# Designing an antibody Fv against a ubiquitin-like domain

The target is a ubiquitin-like domain-containing protein from Candidatus Kentron sp. TC.

Target sequence: MANEEIKVTLVVPPNDQHIEIELDNSFRPGEIINNLIQEDILPSIQEGYRLAIKGGNELMDRPISEQGVIVGSVLRVLPNTDAGAGLWLIFELFV

Starting Fv, with VH and VL each numbered sequentially: VH: EVQLVESGGGLVQPGGSLRLSCAASGFTFSSFVMHWVRQAPGKGLEWVASIDPDDGDTYYADSVKGRFTISADTSKNTAYLQMNSLRAEDTAVYYCARAQIRIPGRGYRTLGYWGQGTLVTVSS VL: DIQMTQSPSSLSASVGDRVTITCRASQSISNRLAWYQQKPGKAPKLLIYSASTLQSGVPSRFSGSRSGTDFTLTISSLQPEDFATYYCQQGYSSLLTFGQGTKVEIK

Here is the predicted structure of the unmutated complex.
């Protein structure tokens, strides 16, 4: 499959914010997450994050195009533990 | 396939004007911040200008502020760099570039895609 | 403006050598540092972003690291195709700035 630019929607914790991104379909889940951290959309946490197709499987460390991600796909960003969600709650309590 | 193609370079006298174009394809042009980066012969890279399509904000290097204007025409998928009051030190290859990923309001400061460049020579 | 001071300006090395290029920011830029490779007559190519994250398709012999405002690009085992000029670039500010470049020559 040739590389191509696709639009996908990310659902980002803690408030399930929907963000439409456009990227090369050869991106790996970790690369997407790293860009979200770089742009301060996600905090860096020790346990990290994973991506899953909304209503479907978690994505492995391979190009998203090899795992059924296509134009218009919706991907959920999940902390690897409930600690990520808990960190957001703790942050709100102290702010 | 993402493509960026610069054009409009050439020879111009000091004090003259020139408009560069960056024709874009393979992506949603109106969603991406577009950048101009230049390189004088035998020298390093110098960022010149950026335009953010979300709000029309523009940013300029101090060396070109007041003389250069970046703009975009979404109906033509083309970014422009209007260069006025040209000086010898503006002689360079001019590249257009865009980020590797589009994130709303973000993701524009790391340049994953570049055009081939167009040469501007400012000489008597 | 944020100044990026890159060193050395040039170096010569043999195939298989470990090569280290450094870049210093004039203020904190967090991890907002990219590295580019440029071969003669070509546009620059993004190698590393966020100080240490490899761009897709970049060989694993390239790595980046950060210590405060000092950033390092390392090529663990130099290959003939790595002859090029390397630039760092900060993306912390909307006013982007590049280092002066480091030319890597293969002996």

All structures and binding effects here are predicted rather than measured, and they could be mistaken.

## Step 1: VH F27L and VH P104K

VH F27L with VH P104K is predicted to be favorable, and the pair becomes the reference, the best design so far, on which further mutations are made.

In CDR-H3, P104 rests against target I19, whereas K104 lies along target E20 and forms a backbone-to-backbone hydrogen bond with it. Proline lacks an amide hydrogen, so replacing it plausibly helps the loop pair with this target strand. Nearby, VH I103 gains contact with target I21 and E39. In CDR-H1, L27 keeps the phenylalanine's contact with target E5.

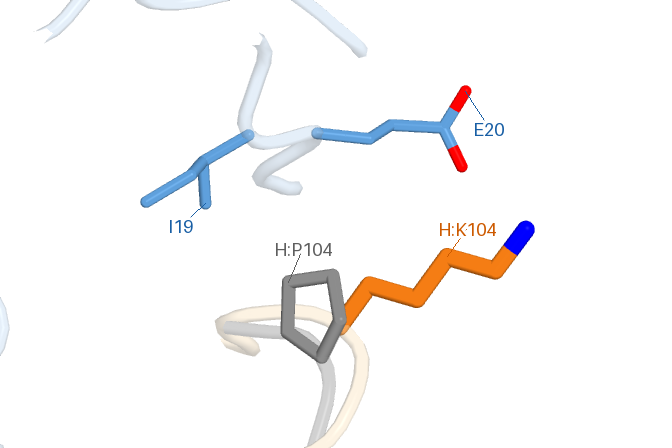
VH P104K beside target I19 and E20, with the old side chain in gray, the new one in orange and target residues in blue. Throughout, dashed lines are the polar contacts of just the one model drawn; some don't hold up in repeat predictions, and the text doesn't count them.

## Step 2: VH R102D and VL Y49N

The modeling suggests that VH R102D with VL Y49N greatly loosens binding, so the reference stays.

In the reference, R102 of CDR-H3 pairs its backbone with target E22, while framework Y49 grazes target E31 and N35. The variant cannot be placed reliably, leaving its contacts unknown. Repulsion is a reasonable guess, since aspartate brings negative charge to a strand carrying target E20, E22 and D24.

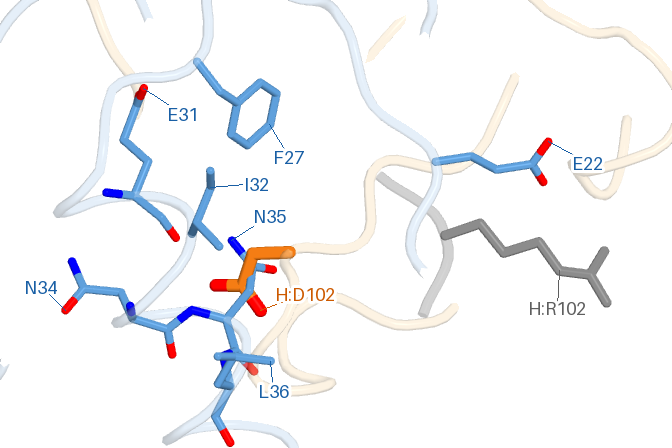
VH R102D, laid onto the reference pose, with target E22, F27, E31 and N35.

## Step 3: VH I101Q and VH Y113H

The VH I101Q and VH Y113H variant is expected to bind far less tightly than the reference and is dropped.

Both positions belong to CDR-H3. I101 nestles against target L23, F27 and N35, and Y113 hydrogen-bonds to target D24. No dependable complex emerges for the variant. Polar glutamine probably suits this largely hydrophobic patch poorly, although the shorter histidine might also fail to reach D24.

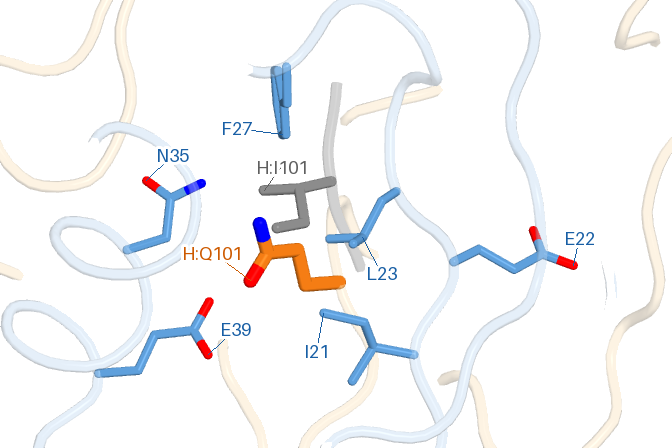
VH I101Q with target I21, L23, F27 and N35.

## Step 4: VH F32Y and VL Y49E

Next come VH F32Y and VL Y49E. Predicted binding is sharply diminished, and neither is kept.

F32 in CDR-H1 touches target E5 and E22. Tyrosine stays against E22 and hydrogen-bonds to its backbone, but leaves E5. VL E49 replaces a glancing contact with a hydrogen bond to target N35. These contacts do not explain so large a loss, though adding a carboxylate near target E31 may be costly.

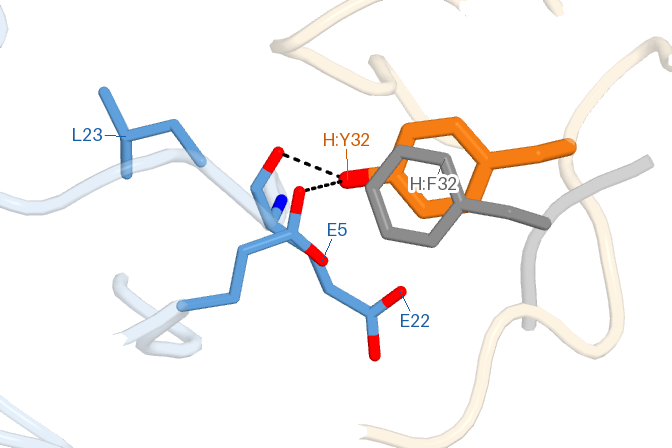
VH F32Y with target E5, E22 and L23.

## Step 5: VH R102M and VL S56D

For VH R102M with VL S56D, the prediction is a major setback, and the reference stands.

R102 pairs with the backbone of target E22, and S56 in CDR-L2 just brushes target E31. The variant's placement is too uncertain to interpret. Methionine can make the same backbone bonds as arginine, so charge is a likelier cause: one mutation removes a positive charge and the other adds a negative one, both facing acidic residues.

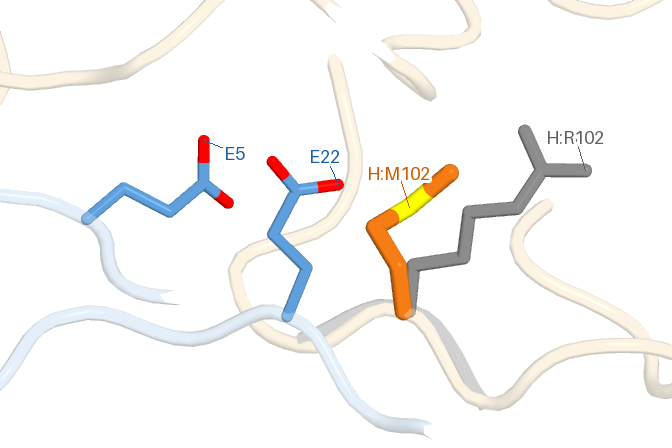
VH R102M with target E5 and E22.

## Step 6: VH G107A and VL S50G

With VH G107A and VL S50G, the modeled interaction benefits greatly. This variant becomes the reference.

Alanine at CDR-H3 position 107 only skims target E39, as glycine does. In CDR-L2, S50 presses against target Q38, whereas G50 hardly meets it. Meanwhile VL Y49 gains contact with target Q38, VL R32 with target E39, and VH V2 with target E5. Removing the serine side chain may let VL settle against the target helix, while alanine may stiffen CDR-H3.

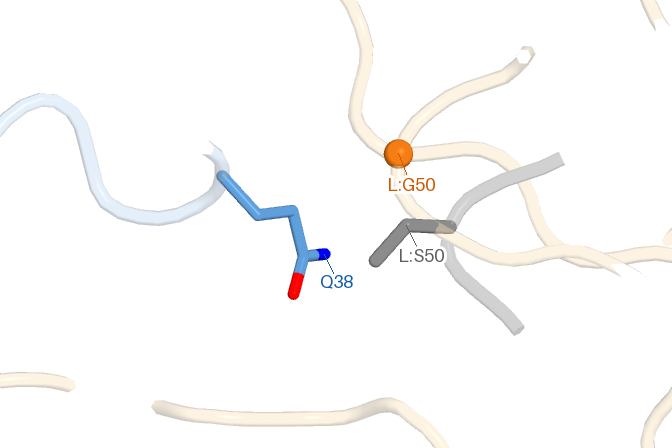
VL S50G beside target Q38.

## Step 7: VH Q100N and VL G50S

VH Q100N with VL G50S is computed to be strongly unfavorable and is not carried forward.

N100 in CDR-H3 retains the glutamine's contact with target F27 and adds a backbone hydrogen bond to target D24. The restored S50 again presses on target Q38, while VL R32 loses its hydrogen bond to that residue's backbone and its contact with target E39. This fits the idea that position 50 needs to stay small, although N100 may share the blame.

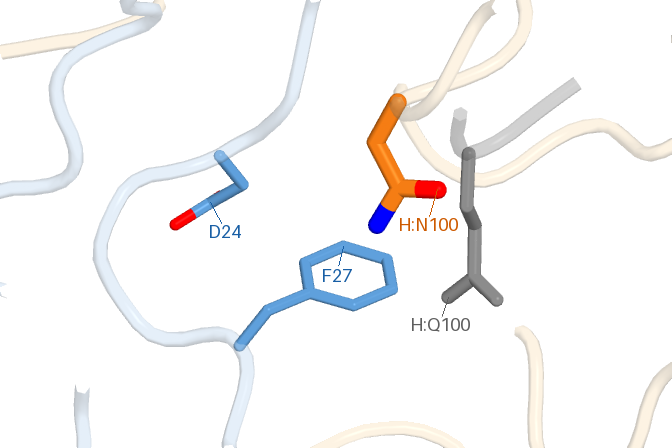
VH Q100N with target D24 and F27.

## Step 8: VH K104I and VH Y108F

In the modeled complex, VH K104I with VH Y108F loosens binding, so the reference is retained.

I104 preserves the backbone pairing with target E20 but gives up a positive charge beside it. F108, also in CDR-H3, still lies against target N35 and E39, but lacks the hydroxyl that bonds to N35. VL R32 also loses its salt bridge to target D40. Weaker charge complementarity could account for the decline.

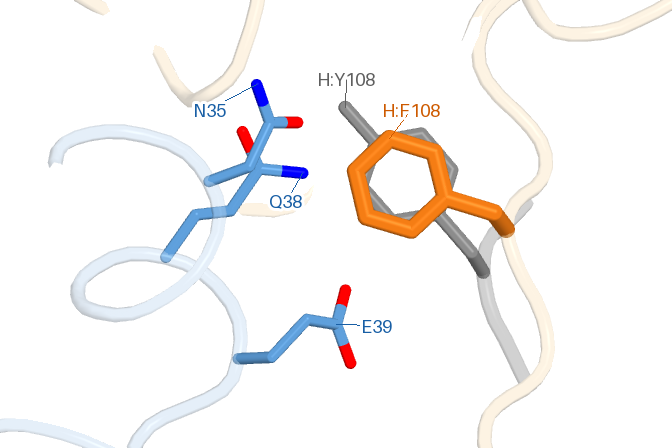
VH Y108F with target N35, Q38 and E39.

## Step 9: VH Q100R and VH Y108E

The VH Q100R and VH Y108E variant is predicted to bind about as tightly as the reference, which remains in place.

R100 keeps the contact with target F27, forms salt bridges with target D24 and E31, and hydrogen-bonds to target S26. E108 gives up the tyrosine's hold on target N35 and E39 and makes no lasting contact. VL R32 loses its salt bridge to E39 as well. A gain at one position may be canceling a loss at the other.

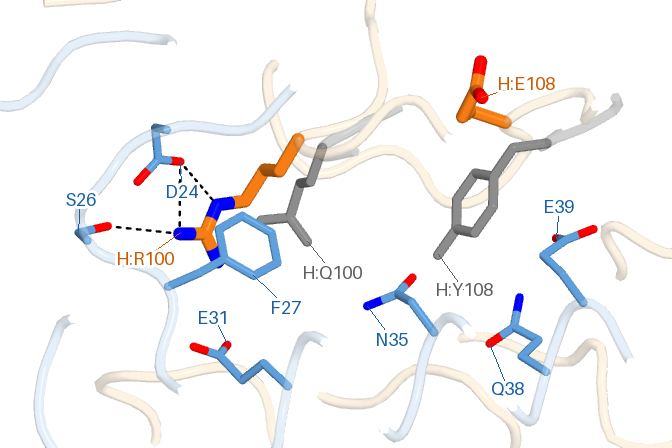
VH Q100R and VH Y108E with target D24, S26, F27, E31, N35 and E39.

## Step 10: VH Q100H and VH I101H

Here VH Q100H and VH I101H are examined. Computed binding falls steeply, and both are discarded.

In the reference, Q100 leans on target F27, and I101 on target L23 and N35. The variant has no trustworthy binding geometry. As in step 3, a polar residue replaces I101, which suggests that this spot prefers an aliphatic side chain. Neither step changes it alone, however.

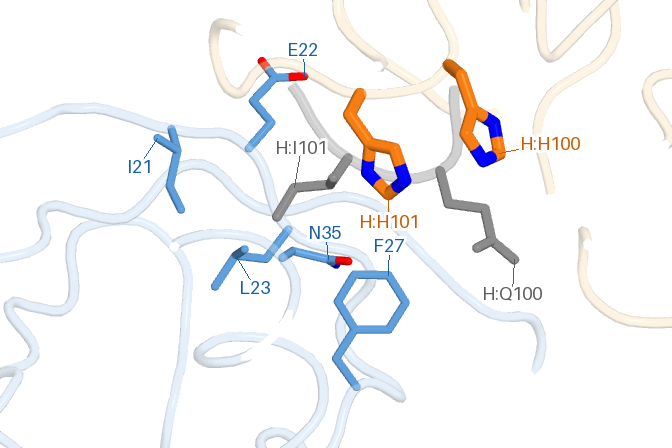
VH Q100H and VH I101H with target I21, L23, F27 and N35.

## Step 11: VH R102F and VH I103G

VH R102F with VH I103G amounts to a large predicted setback, leaving the reference unchanged.

R102 pairs with target E22, and I103 fits among target I21, N35, E39 and I41, between strand and helix. Where the variant sits is unresolved. Glycine would presumably leave that groove empty and loosen the loop, while phenylalanine removes the positive charge at 102.

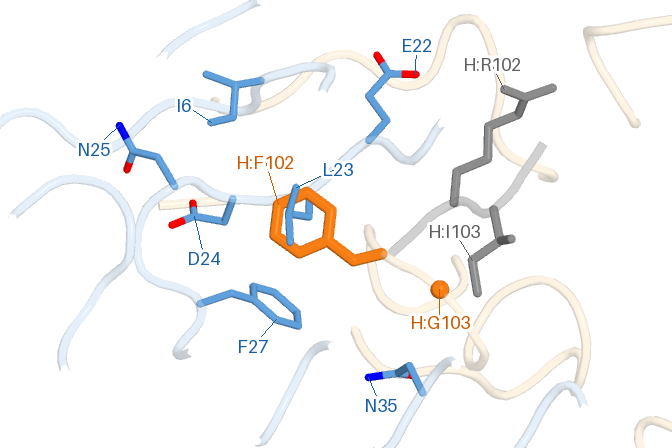
VH R102F and VH I103G, laid onto the reference pose, with target E22, L23, D24, F27 and N35.

## Step 12: VH L27F and VH I103F

With VH L27F and VH I103F, the predicted interaction suffers badly, and the pair is set aside.

L27 touches target E5, and I103 fills the groove beside target I21 and I41. The variant again yields no reliable complex. A rigid ring may fit that groove less well than branched isoleucine, but the return to phenylalanine at VH 27 could also be responsible.

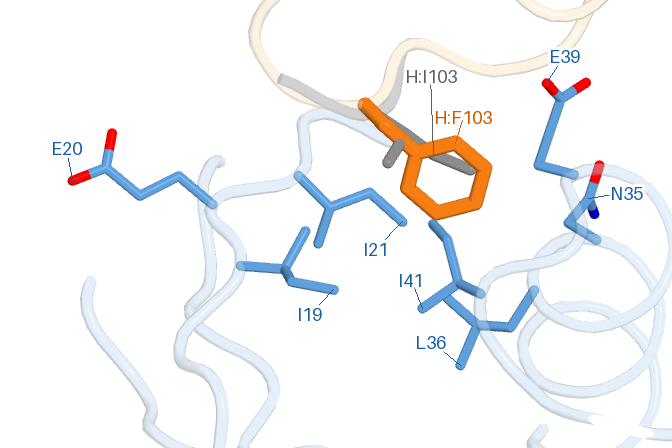
VH I103F with target I21, N35, L36, E39 and I41.

## Step 13: VH Y108P and VL R32K

VH Y108P with VL R32K is favorable in the prediction, and this variant becomes the reference.

P108 stays against target E39 but abandons target N35, so the tyrosine's hydrogen bond appears dispensable. In CDR-L1, K32 keeps the arginine's hydrogen bond to the target Q38 backbone and its salt bridge to target D40, while losing E39. VH R102 gains a salt bridge to target E20. Proline may hold CDR-H3 in a helpful shape, though the two mutations' effects cannot be separated.

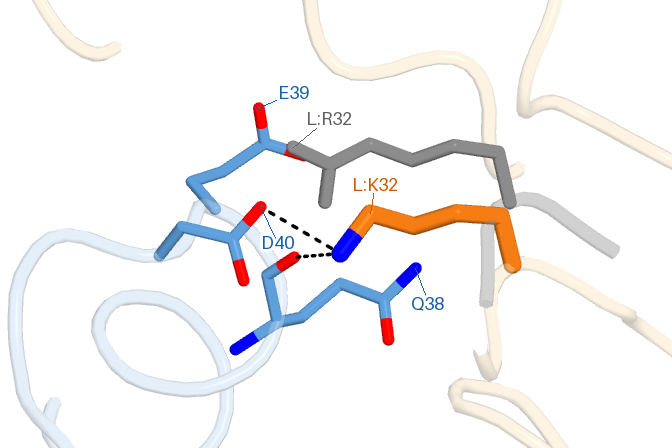
VL R32K with target Q38, E39 and D40.

## Step 14: VH G26P and VL G50D

The model suggests that VH G26P with VL G50D loosens binding markedly, so neither is adopted.

Position 26 in CDR-H1 has no persistent target contact as either residue. The backbone of G50 hydrogen-bonds to target Q38, and aspartate trades that bond for simple contact. VL also loses its K32 salt bridge to target D40, Y49 contact with target N34 and S56 hydrogen bond to target E31. A side chain at 50 again seems to disturb the fit, although proline could also distort CDR-H1.

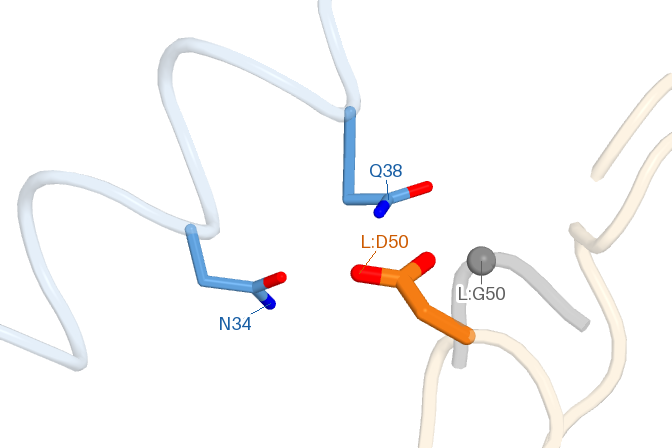
VL G50D with target N34 and Q38.

## Step 15: VH I103Y and VL S56I

The VH I103Y and VL S56I variant is expected to bind less tightly than the reference and is not kept.

Y103 remains against target I21, E39 and I41, reaches target L36 and hydrogen-bonds to the target N35 backbone. Yet VH R102 loses its salt bridge to target E20, and VH R106 its close contact with target E39. The groove seems to accept a ring only with some rearrangement. I56 touches target E31 but cannot replace the serine's hydrogen bond.

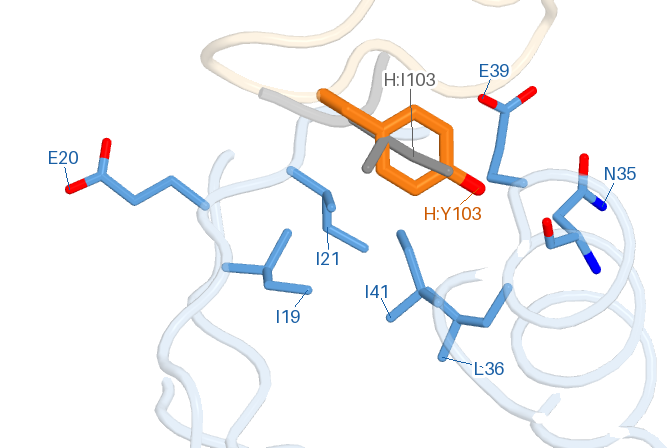
VH I103Y with target I21, N35, L36, E39 and I41.

## Step 16: VH L27F and VH P108S

Now consider VH L27F and VH P108S. Modeled binding is greatly diminished, and the reference holds.

VH F27 meets target E5 as leucine does, but VH F32 loses its own contact there. S108 only grazes target E39, and the salt bridge from VH R102 to target E20 disappears. That bridge arrives with P108 in step 13, consistent with proline shaping the loop. The phenylalanine, also present in step 12, may contribute too.

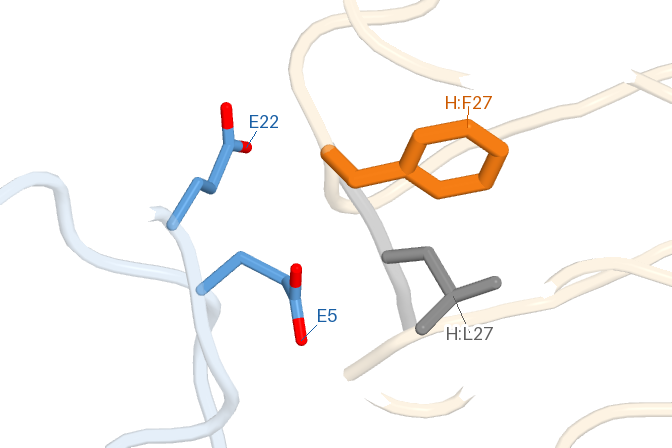
VH L27F with target E5 and E22.

## Step 17: VH R98F and VL K32Y

For VH R98F with VL K32Y, the computed result is a severe setback, and both are rejected.

R98, at the base of CDR-H3, forms a salt bridge with target E5. K32 forms one with target D40 and bonds to the target Q38 backbone. The variant cannot be positioned with confidence. Neutral aromatic side chains cannot make salt bridges, so the Fv probably loses anchors at both ends of the site.

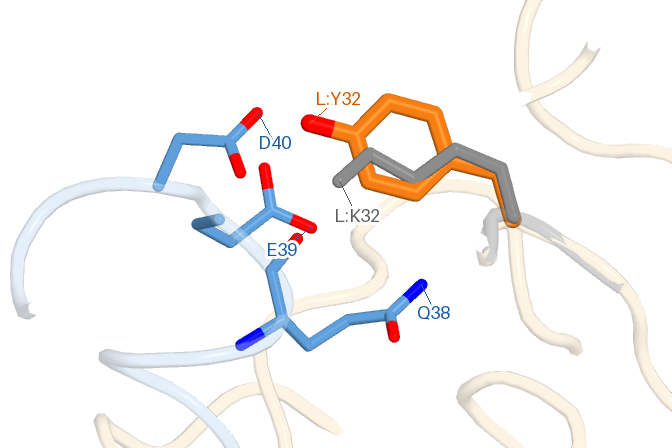
VL K32Y, laid onto the reference pose, with target Q38, E39 and D40.

## The resulting design

The best design is the reference from step 13. It carries VH F27L, P104K, G107A and Y108P, with VL R32K and S50G. It is predicted to bind far better than the starting Fv, and its interface is modeled with confidence.

Final sequence: VH: EVQLVESGGGLVQPGGSLRLSCAASGLTFSSFVMHWVRQAPGKGLEWVASIDPDDGDTYYADSVKGRFTISADTSKNTAYLQMNSLRAEDTAVYYCARAQIRIKGRAPRTLGYWGQGTLVTVSS VL: DIQMTQSPSSLSASVGDRVTITCRASQSISNKLAWYQQKPGKAPKLLIYGASTLQSGVPSRFSGSRSGTDFTLTISSLQPEDFATYYCQQGYSSLLTFGQGTKVEIK

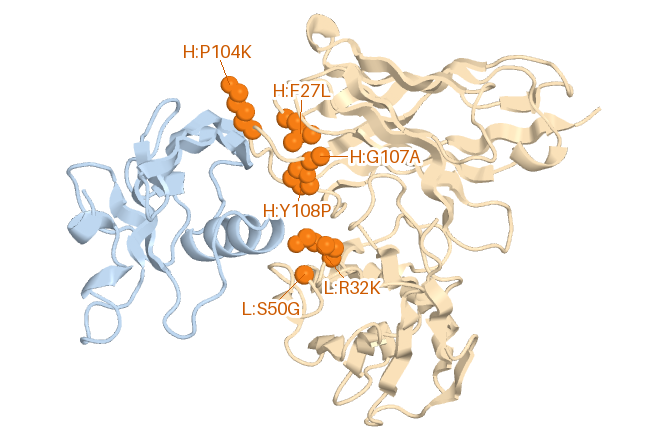
The whole final complex, with the target in pale blue, the Fv in pale orange and side chains that differ from the start as orange spheres.

## What this target wants from a binder

Because mutations come in pairs, preferences at single positions are inferences. The predictions favor positive charge facing this acidic surface: VH R98 at target E5, VH R102 and K104 at target E20 and E22, and VL K32 at target D40. They also favor a CDR-H3 backbone that pairs with the target strand at E20 and E22.

Between that strand and the helix, the predictions favor branched aliphatic side chains, with VH I101 against target L23 and N35, and VH I103 among target I21, E39 and I41. Leucine at VH 27, alanine at VH 107 and proline at VH 108 accompany predicted gains. Along the helix, the preferred design has glycine at VL 50 beside target Q38 and a hydrogen-bonding serine at VL 56 beside target E31.

The predictions argue against acidic residues at VH 102 or in and beside CDR-L2, removal of the positive anchors, polar replacements at VH 101, glycine or aromatic rings at VH 103, and serine or aspartate at VL 50. An added hydrogen bond is not enough by itself, since several variants gain one and still fall in predicted binding.